User: A lone tyrosine is the only aromatic residue in a patch of bacterial ferredoxin dotted with acidic and aliphatic side chains. That protein is the target for a 92-residue minibinder.

Target sequence: MAYVIAEPCVGTKDNSCTEVCPVDCIHPTPDEPDYDAATQLYIDPEECIDCDACVEACPVDAIFAEDQIPDEWSAFVDLNAKYFQNA

Starting binder sequence: SPRRIALLKRVKLYFRNPEFFRLFMEINRVLSSPEVSEEEFERIVSNIRRMHELSPGLSMSELIEALEIMFSHLRSREEMRRIFERIRRRLQ

Modelled complex:
Amino acid sequence: MAYVIAEPCVGTKDNSCTEVCPVDCIHPTPDEPDYDAATQLYIDPEECIDCDACVEACPVDAIFAEDQIPDEWSAFVDLNAKYFQNA
Amino acid sequence: SPRRIALLKRVKLYFRNPEFFRLFMEINRVLSSPEVSEEEFERIVSNIRRMHELSPGLSMSELIEALEIMFSHLRSREEMRRIFERIRRRLQ
Repeated sequence: MAYVIAEPCVGTKDNSCTEVCPVDCIHPTPDEPDYDAATQLYIDPEECIDCDACVEACPVDAIFAEDQIPDEWSAFVDLNAKYFQNA
Repeated sequence: SPRRIALLKRVKLYFRNPEFFRLFMEINRVLSSPEVSEEEFERIVSNIRRMHELSPGLSMSELIEALEIMFSHLRSREEMRRIFERIRRRLQ
């Protein structure tokens, strides 16, 4: 089960979550070339180890376990995953 | 909170150590199970003791607090609080 970054992150990109993720699966970070262009941050579901650190760190409460995400934001599940796809 | 975030940043550095990471993942697996046997509880205590040996920049209290935060979703808040209260009694 992975975590997902949803609507409250759009336009915010606080970055505290990238700083606490023990496996560095949250992108883009400020050091990465995509950071300025990205509308939000994204969690890689293939790398996420299902800890709660990023939820604790997010000041706008944008991050949810996939099975706990509000229905209104369910589209963000695929949006996070697609960011990391090589298509 | 800023203090809890700073703690999580400090703990993160130790995940680069494969033994620390493995010990963490073992606790995660046990706490994800429907029940925690007394043998499994003793394993959690042992793993945390070893993790503390591997994380010299953290007090035992700081390590336990970080782990409670990171595992908080695996059970109800009340169950997790009780488990971590037992852990603190054993290690502090």

How do the two fit together?

Reply: All structures and outcomes here come from computation, and none is measured in an experiment. In the model, binder helix 1 lays I5, L8 and F15 against the target's A57, V20 and P22, respectively, while its R4, K9 and K12 form salt bridges with the target's E56, E19 and D24. Helix 2 covers the target's V23 and I49. Helix 4 meets the target between C51 and E56, and the binder's H73, just beyond it, rests on that tyrosine, Y3. Each variant is built on the running best and compared with it, beginning with this design.

User: What does R to Y at position 4 do?

Reply: The variant ranks lower. Arginine, on helix 1, lies against the target's E56 and pairs with its charge, whereas tyrosine finds no lasting contact. The binder's L8 also loses touch with the target's E56, and its M70 with the target's A53, though its K12 gains a hydrogen bond to the target's E19 backbone. The missing charge pair is a likely cause, and arginine stays.

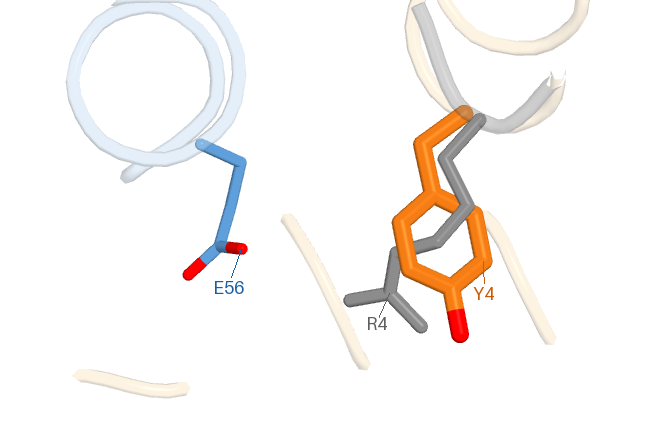
R to Y at position 4 beside the target's E56, with the old side chain in gray, the new one in orange and target residues in blue. Dashes in these pictures mark polar contacts in a single prediction; the description keeps to bonds found in a majority of the models.

User: How about N to K at position 28?

Reply: It comes out ahead in the prediction. Asparagine, on helix 2, only grazes the target's I49 and D50. Lysine hydrogen bonds to the backbone of I49 and rests against D50. Its length probably closes the gap, and a positive charge suits these acidic surroundings. This variant becomes the running best.

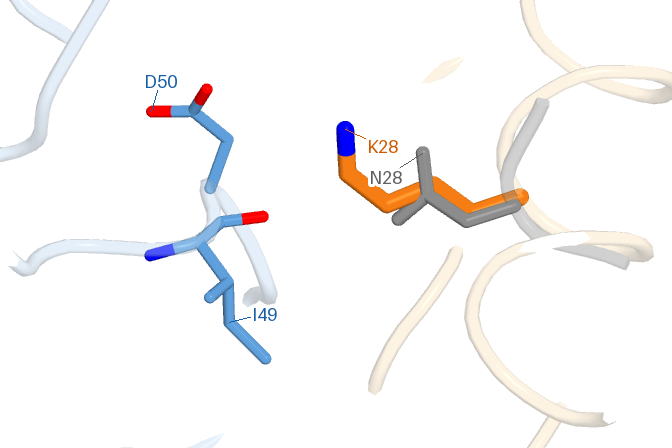
N to K at position 28, with the target's I49 and D50.

User: And F to I at position 15?

Reply: The calculation disfavors it. Both side chains sit against the target's P22 from helix 1, and the binder's K12 adds a hydrogen bond to the target's E19 backbone, so the contacts alone do not explain the drop. A flat aromatic ring may cover proline better than a branched chain does. Phenylalanine is kept.

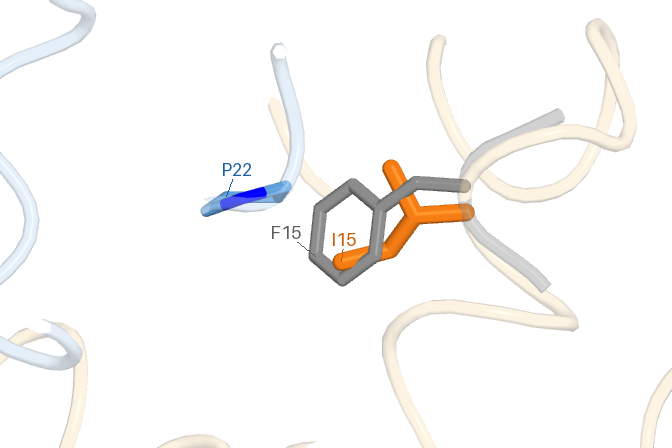
F to I at position 15, next to the target's P22.

User: What happens with H to Q at position 73?

Reply: The ranking is about the same. In the running best, this loop histidine touches the target's Y3, C51 and D52, and hydrogen bonds to Y3 and the D50 backbone. Glutamine keeps only the Y3 interactions, while the binder's F24 settles onto the target's I49, perhaps offsetting the loss. The substitution is not carried forward.

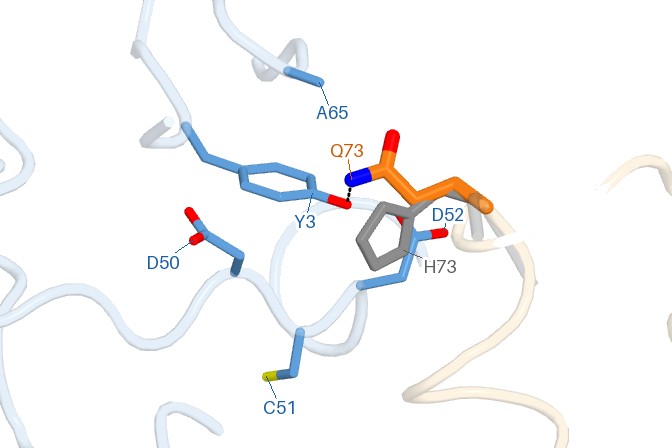
H to Q at position 73, among the target's Y3, D50, C51, D52 and A65.

User: How does K to I at position 9 fare?

Reply: It comes out level with the running best, which stands. Isoleucine still leans on the target's E19 from helix 1 but cannot form lysine's salt bridge. Elsewhere, the binder's K12 gains a hydrogen bond to the backbone of E19, and the binder's M70 leaves the target's C51. This salt bridge seems either to contribute little or to be easily compensated.

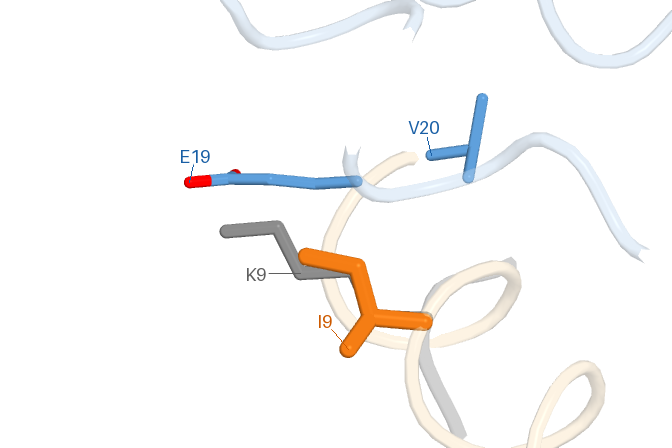
K to I at position 9, with the target's E19 and V20.

User: What about P to E at position 2?

Reply: Predicted binding is essentially unchanged. Neither residue, at the start of helix 1, has a persistent contact with the target, which probably explains why an extra negative charge is tolerated. Proline remains.

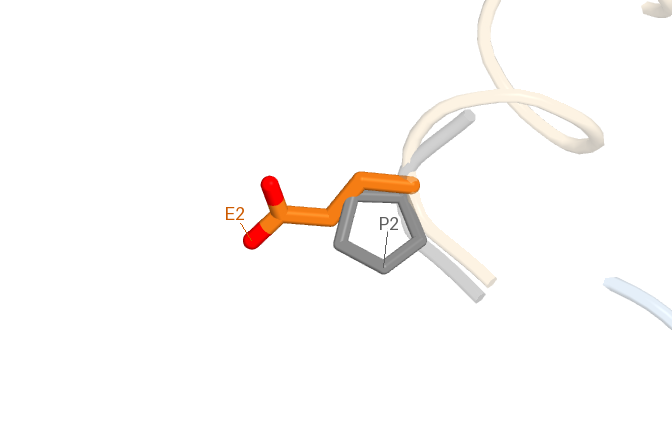
P to E at position 2, with no target residue near enough to draw.

User: What comes of K to Y at position 12?

Reply: This variant ranks far lower and is dropped. From helix 1, lysine hydrogen bonds to the backbone of the target's T18 and C21, lies along V20, C21 and P22, and pairs with D24. With tyrosine, the binder cannot be placed reliably, so its contacts are unknown. A bulky neutral ring presumably cannot replace an ammonium group held between backbone carbonyls and a carboxylate.

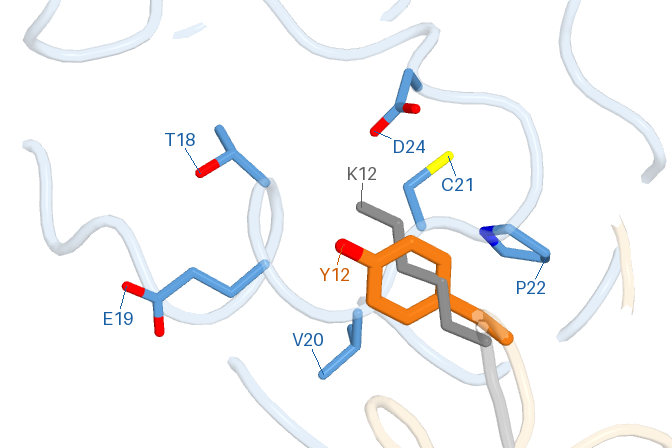
K to Y at position 12, with the variant laid onto the earlier design's pose beside the target's T18 through P22 and D24.

User: And I to E at position 5?

Reply: It underperforms in silico by a wide margin. Isoleucine, on helix 1, makes a nonpolar contact with the target's A57, while the glutamate variant yields no trustworthy bound arrangement. A plausible reason is the cost of pressing a carboxylate against a nonpolar spot on an already negative protein. Isoleucine stays.

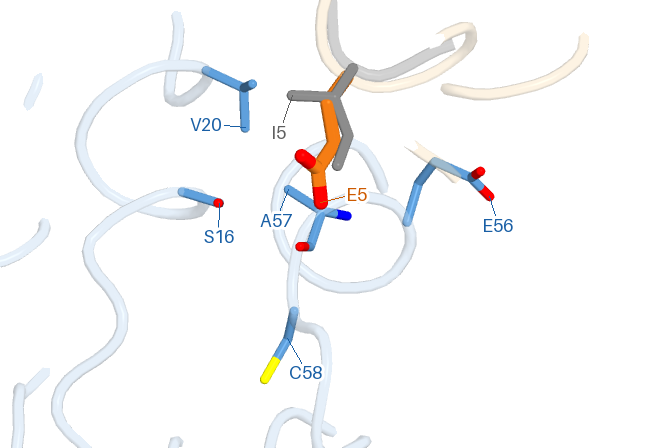
I to E at position 5, with the variant superimposed on the earlier design's pose near the target's S16, V20, E56, A57 and C58.

User: What does R to Q at position 4 give?

Reply: Predicted binding is weaker, so arginine is retained. Glutamine merely brushes the target's E56, where arginine provides both packing and a salt bridge. Together with the tyrosine result, this suggests that a neutral hydrogen bond donor is not enough here.

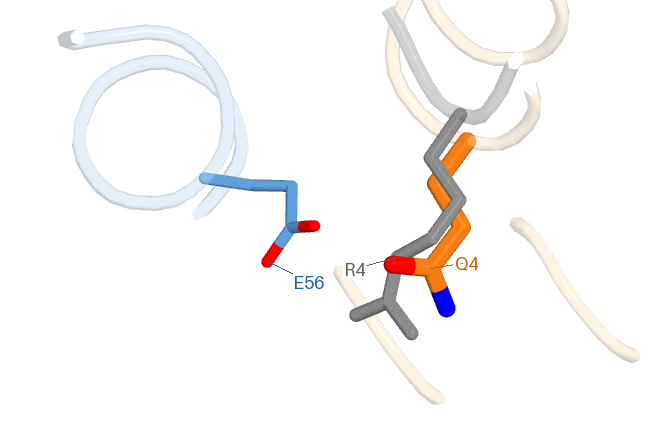
R to Q at position 4, facing the target's E56.

User: How about L to N at position 8?

Reply: The calculation strongly disfavors it. Leucine, on helix 1, spans the target's V20, A53 and E56, and asparagine reaches only V20. A new hydrogen bond from the binder's K12 to the target's E19 backbone does not make up for that. The small polar amide probably leaves a hydrophobic patch poorly covered. Leucine is kept.

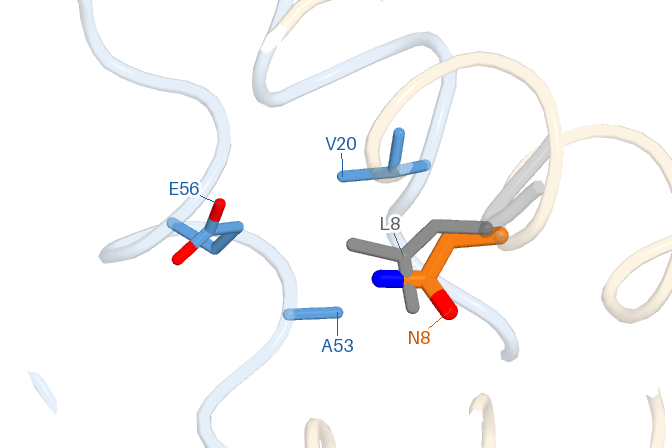
L to N at position 8, with the target's V20, A53 and E56.

User: What happens with R to K at position 4?

Reply: The two rank about equally, and the running best keeps arginine. Lysine still lies against the target's E56, though without a salt bridge. Since tyrosine and glutamine both fall behind, a long positive side chain alongside E56 may matter more than the exact geometry of the bridge.

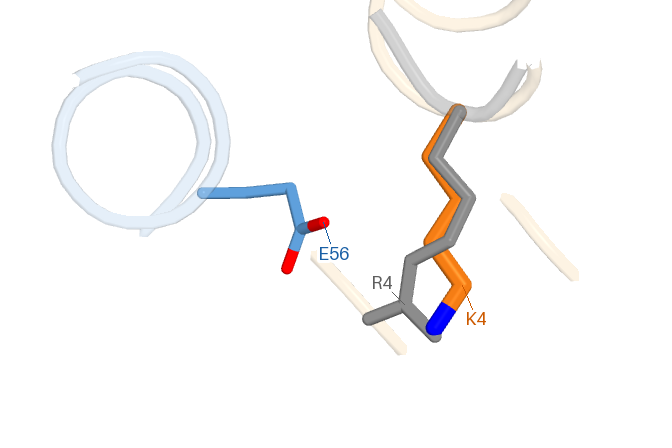
R to K at position 4, alongside the target's E56.

User: And S to R at position 72?

Reply: This substitution outperforms the running best in silico and is carried forward. Serine, on helix 4, hydrogen bonds to the target's D52. Arginine rests on D52 and forms salt bridges with both it and the target's E56, so its reach and charge appear to suit this acidic pair. The binder's S1 backbone also gains a hydrogen bond to the target's E56, and its F24 meets the target's I49, either of which may contribute.

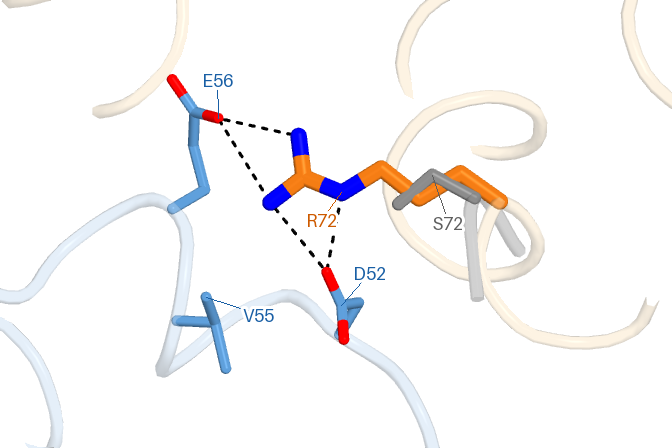
S to R at position 72, with the target's D52, V55 and E56.

User: How does H to N at position 73 fare?

Reply: It ranks higher and becomes the running best. With R72 beside it in the binder, histidine now only leans on the target's D52. Asparagine instead hydrogen bonds to the target's Y3 and Q68, although the binder's M70 loses contact with the target's A53. The shorter amide may fit these partners better than glutamine, which makes no clear difference, but that variant has serine at position 72, so the comparison is imperfect.

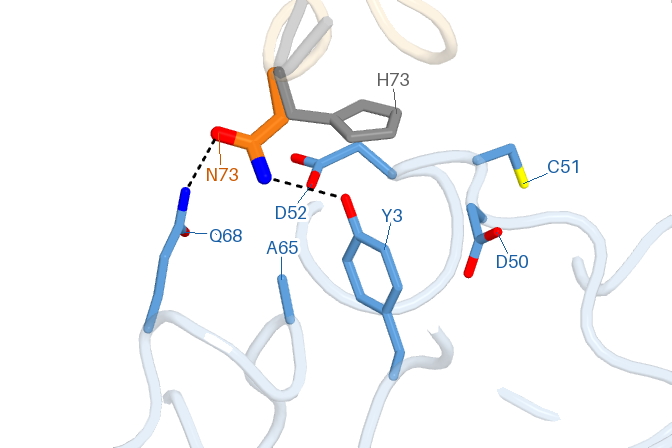
H to N at position 73, among the target's Y3, D50, C51, D52, A65 and Q68.

User: What about F to Y at position 21?

Reply: The calculation shows no real preference, and phenylalanine stays. Its ring, on helix 2, sits against the target's V23 and I49, while tyrosine only skims them. The contacts do not explain why the looser fit carries no evident cost.

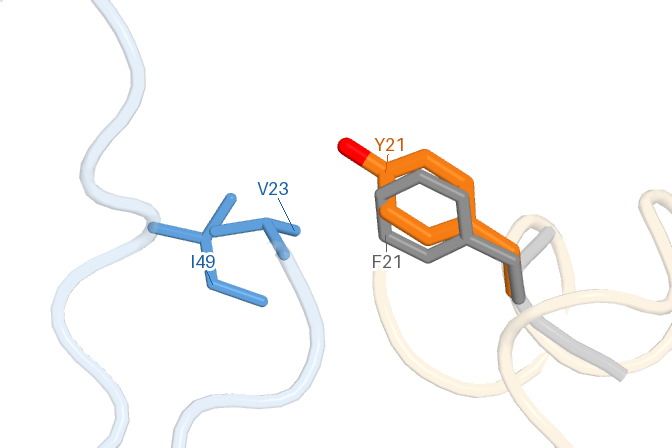
F to Y at position 21, near the target's V23 and I49.

User: What does K to R at position 9 do?

Reply: Predicted binding holds steady. Arginine reproduces lysine's packing and salt bridge with the target's E19. As isoleucine also ranks about the same, the position looks permissive. The running best retains lysine.

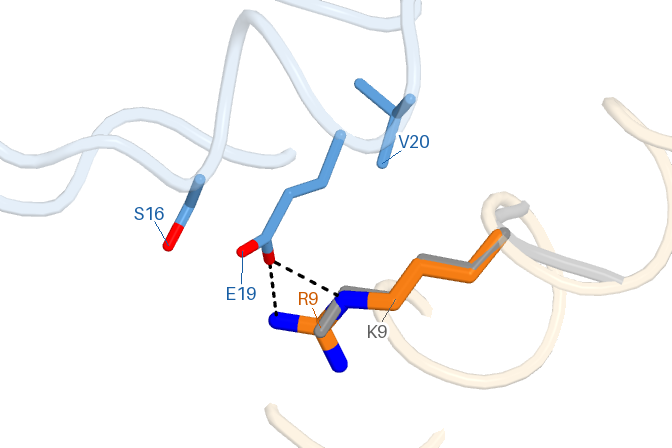
K to R at position 9, with the target's S16, E19 and V20.

User: How does R to Q at position 4 fare on the current running best?

Reply: It again comes out behind in the prediction and is set aside. Glutamine gives up the salt bridge and hardly reaches the target's E56. The binder's R72 now pairs with that glutamate too, but apparently does not make the charge at position 4 redundant.

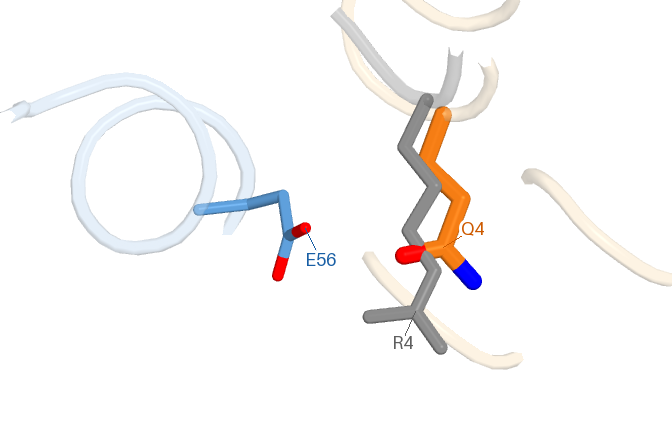
R to Q at position 4, next to the target's E56.

User: And K to E at position 12?

Reply: Predicted binding is far weaker, so lysine stays. Glutamate touches the target's E19 and V20, but loses the hydrogen bonds to the T18 and C21 backbone and puts a negative charge near D24, the former salt bridge partner. The binder's F21 also leaves the target's I49, while its M70 regains the target's A53. Repulsion probably hurts, though the large drop with neutral tyrosine suggests that losing lysine's interactions is costly in itself.

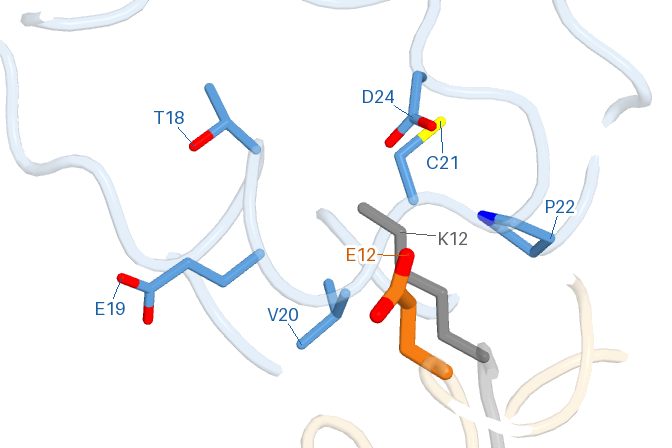
K to E at position 12, with the target's T18 through P22 and D24.

User: Which design ranks highest overall?

Reply: The one combining N to K at position 28, S to R at position 72 and H to N at position 73. It ranks far higher than the starting design, and its interface is predicted with confidence.

Its sequence is: SPRRIALLKRVKLYFRNPEFFRLFMEIKRVLSSPEVSEEEFERIVSNIRRMHELSPGLSMSELIEALEIMFRNLRSREEMRRIFERIRRRLQ

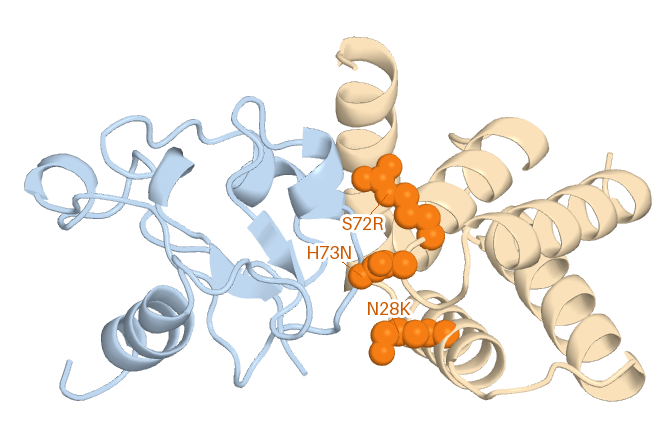
The whole final complex, with the target in pale blue, the binder in pale orange and side chains that differ from the start as orange spheres.

User: What does this target want from a binder?

Reply: The predictions favor nonpolar contacts flanked by well-placed positive charges. On binder helix 1, that means lysine at position 12 for the target's backbone and D24, and arginine or lysine at position 4 for the target's E56. It also means hydrophobic isoleucine at position 5 and leucine at position 8 over the target's A57, V20 and A53, and phenylalanine at position 15 on the target's P22.

Elsewhere, they favor long positive side chains at binder positions 28 and 72, reaching the target's I49 backbone, D50, D52 and E56, and a short amide at position 73 for the target's Y3 and Q68. The binder's F24, M25, I69 and M70 add packing in the model, though no variant tests them. Positions 2, 9 and 21 tolerate the substitutions tried.

The calculation most strongly disfavors replacing the lysine at position 12 or putting polar side chains at positions 5 and 8. Neutral residues at position 4 and loss of the ring at position 15 carry smaller but clear predicted costs.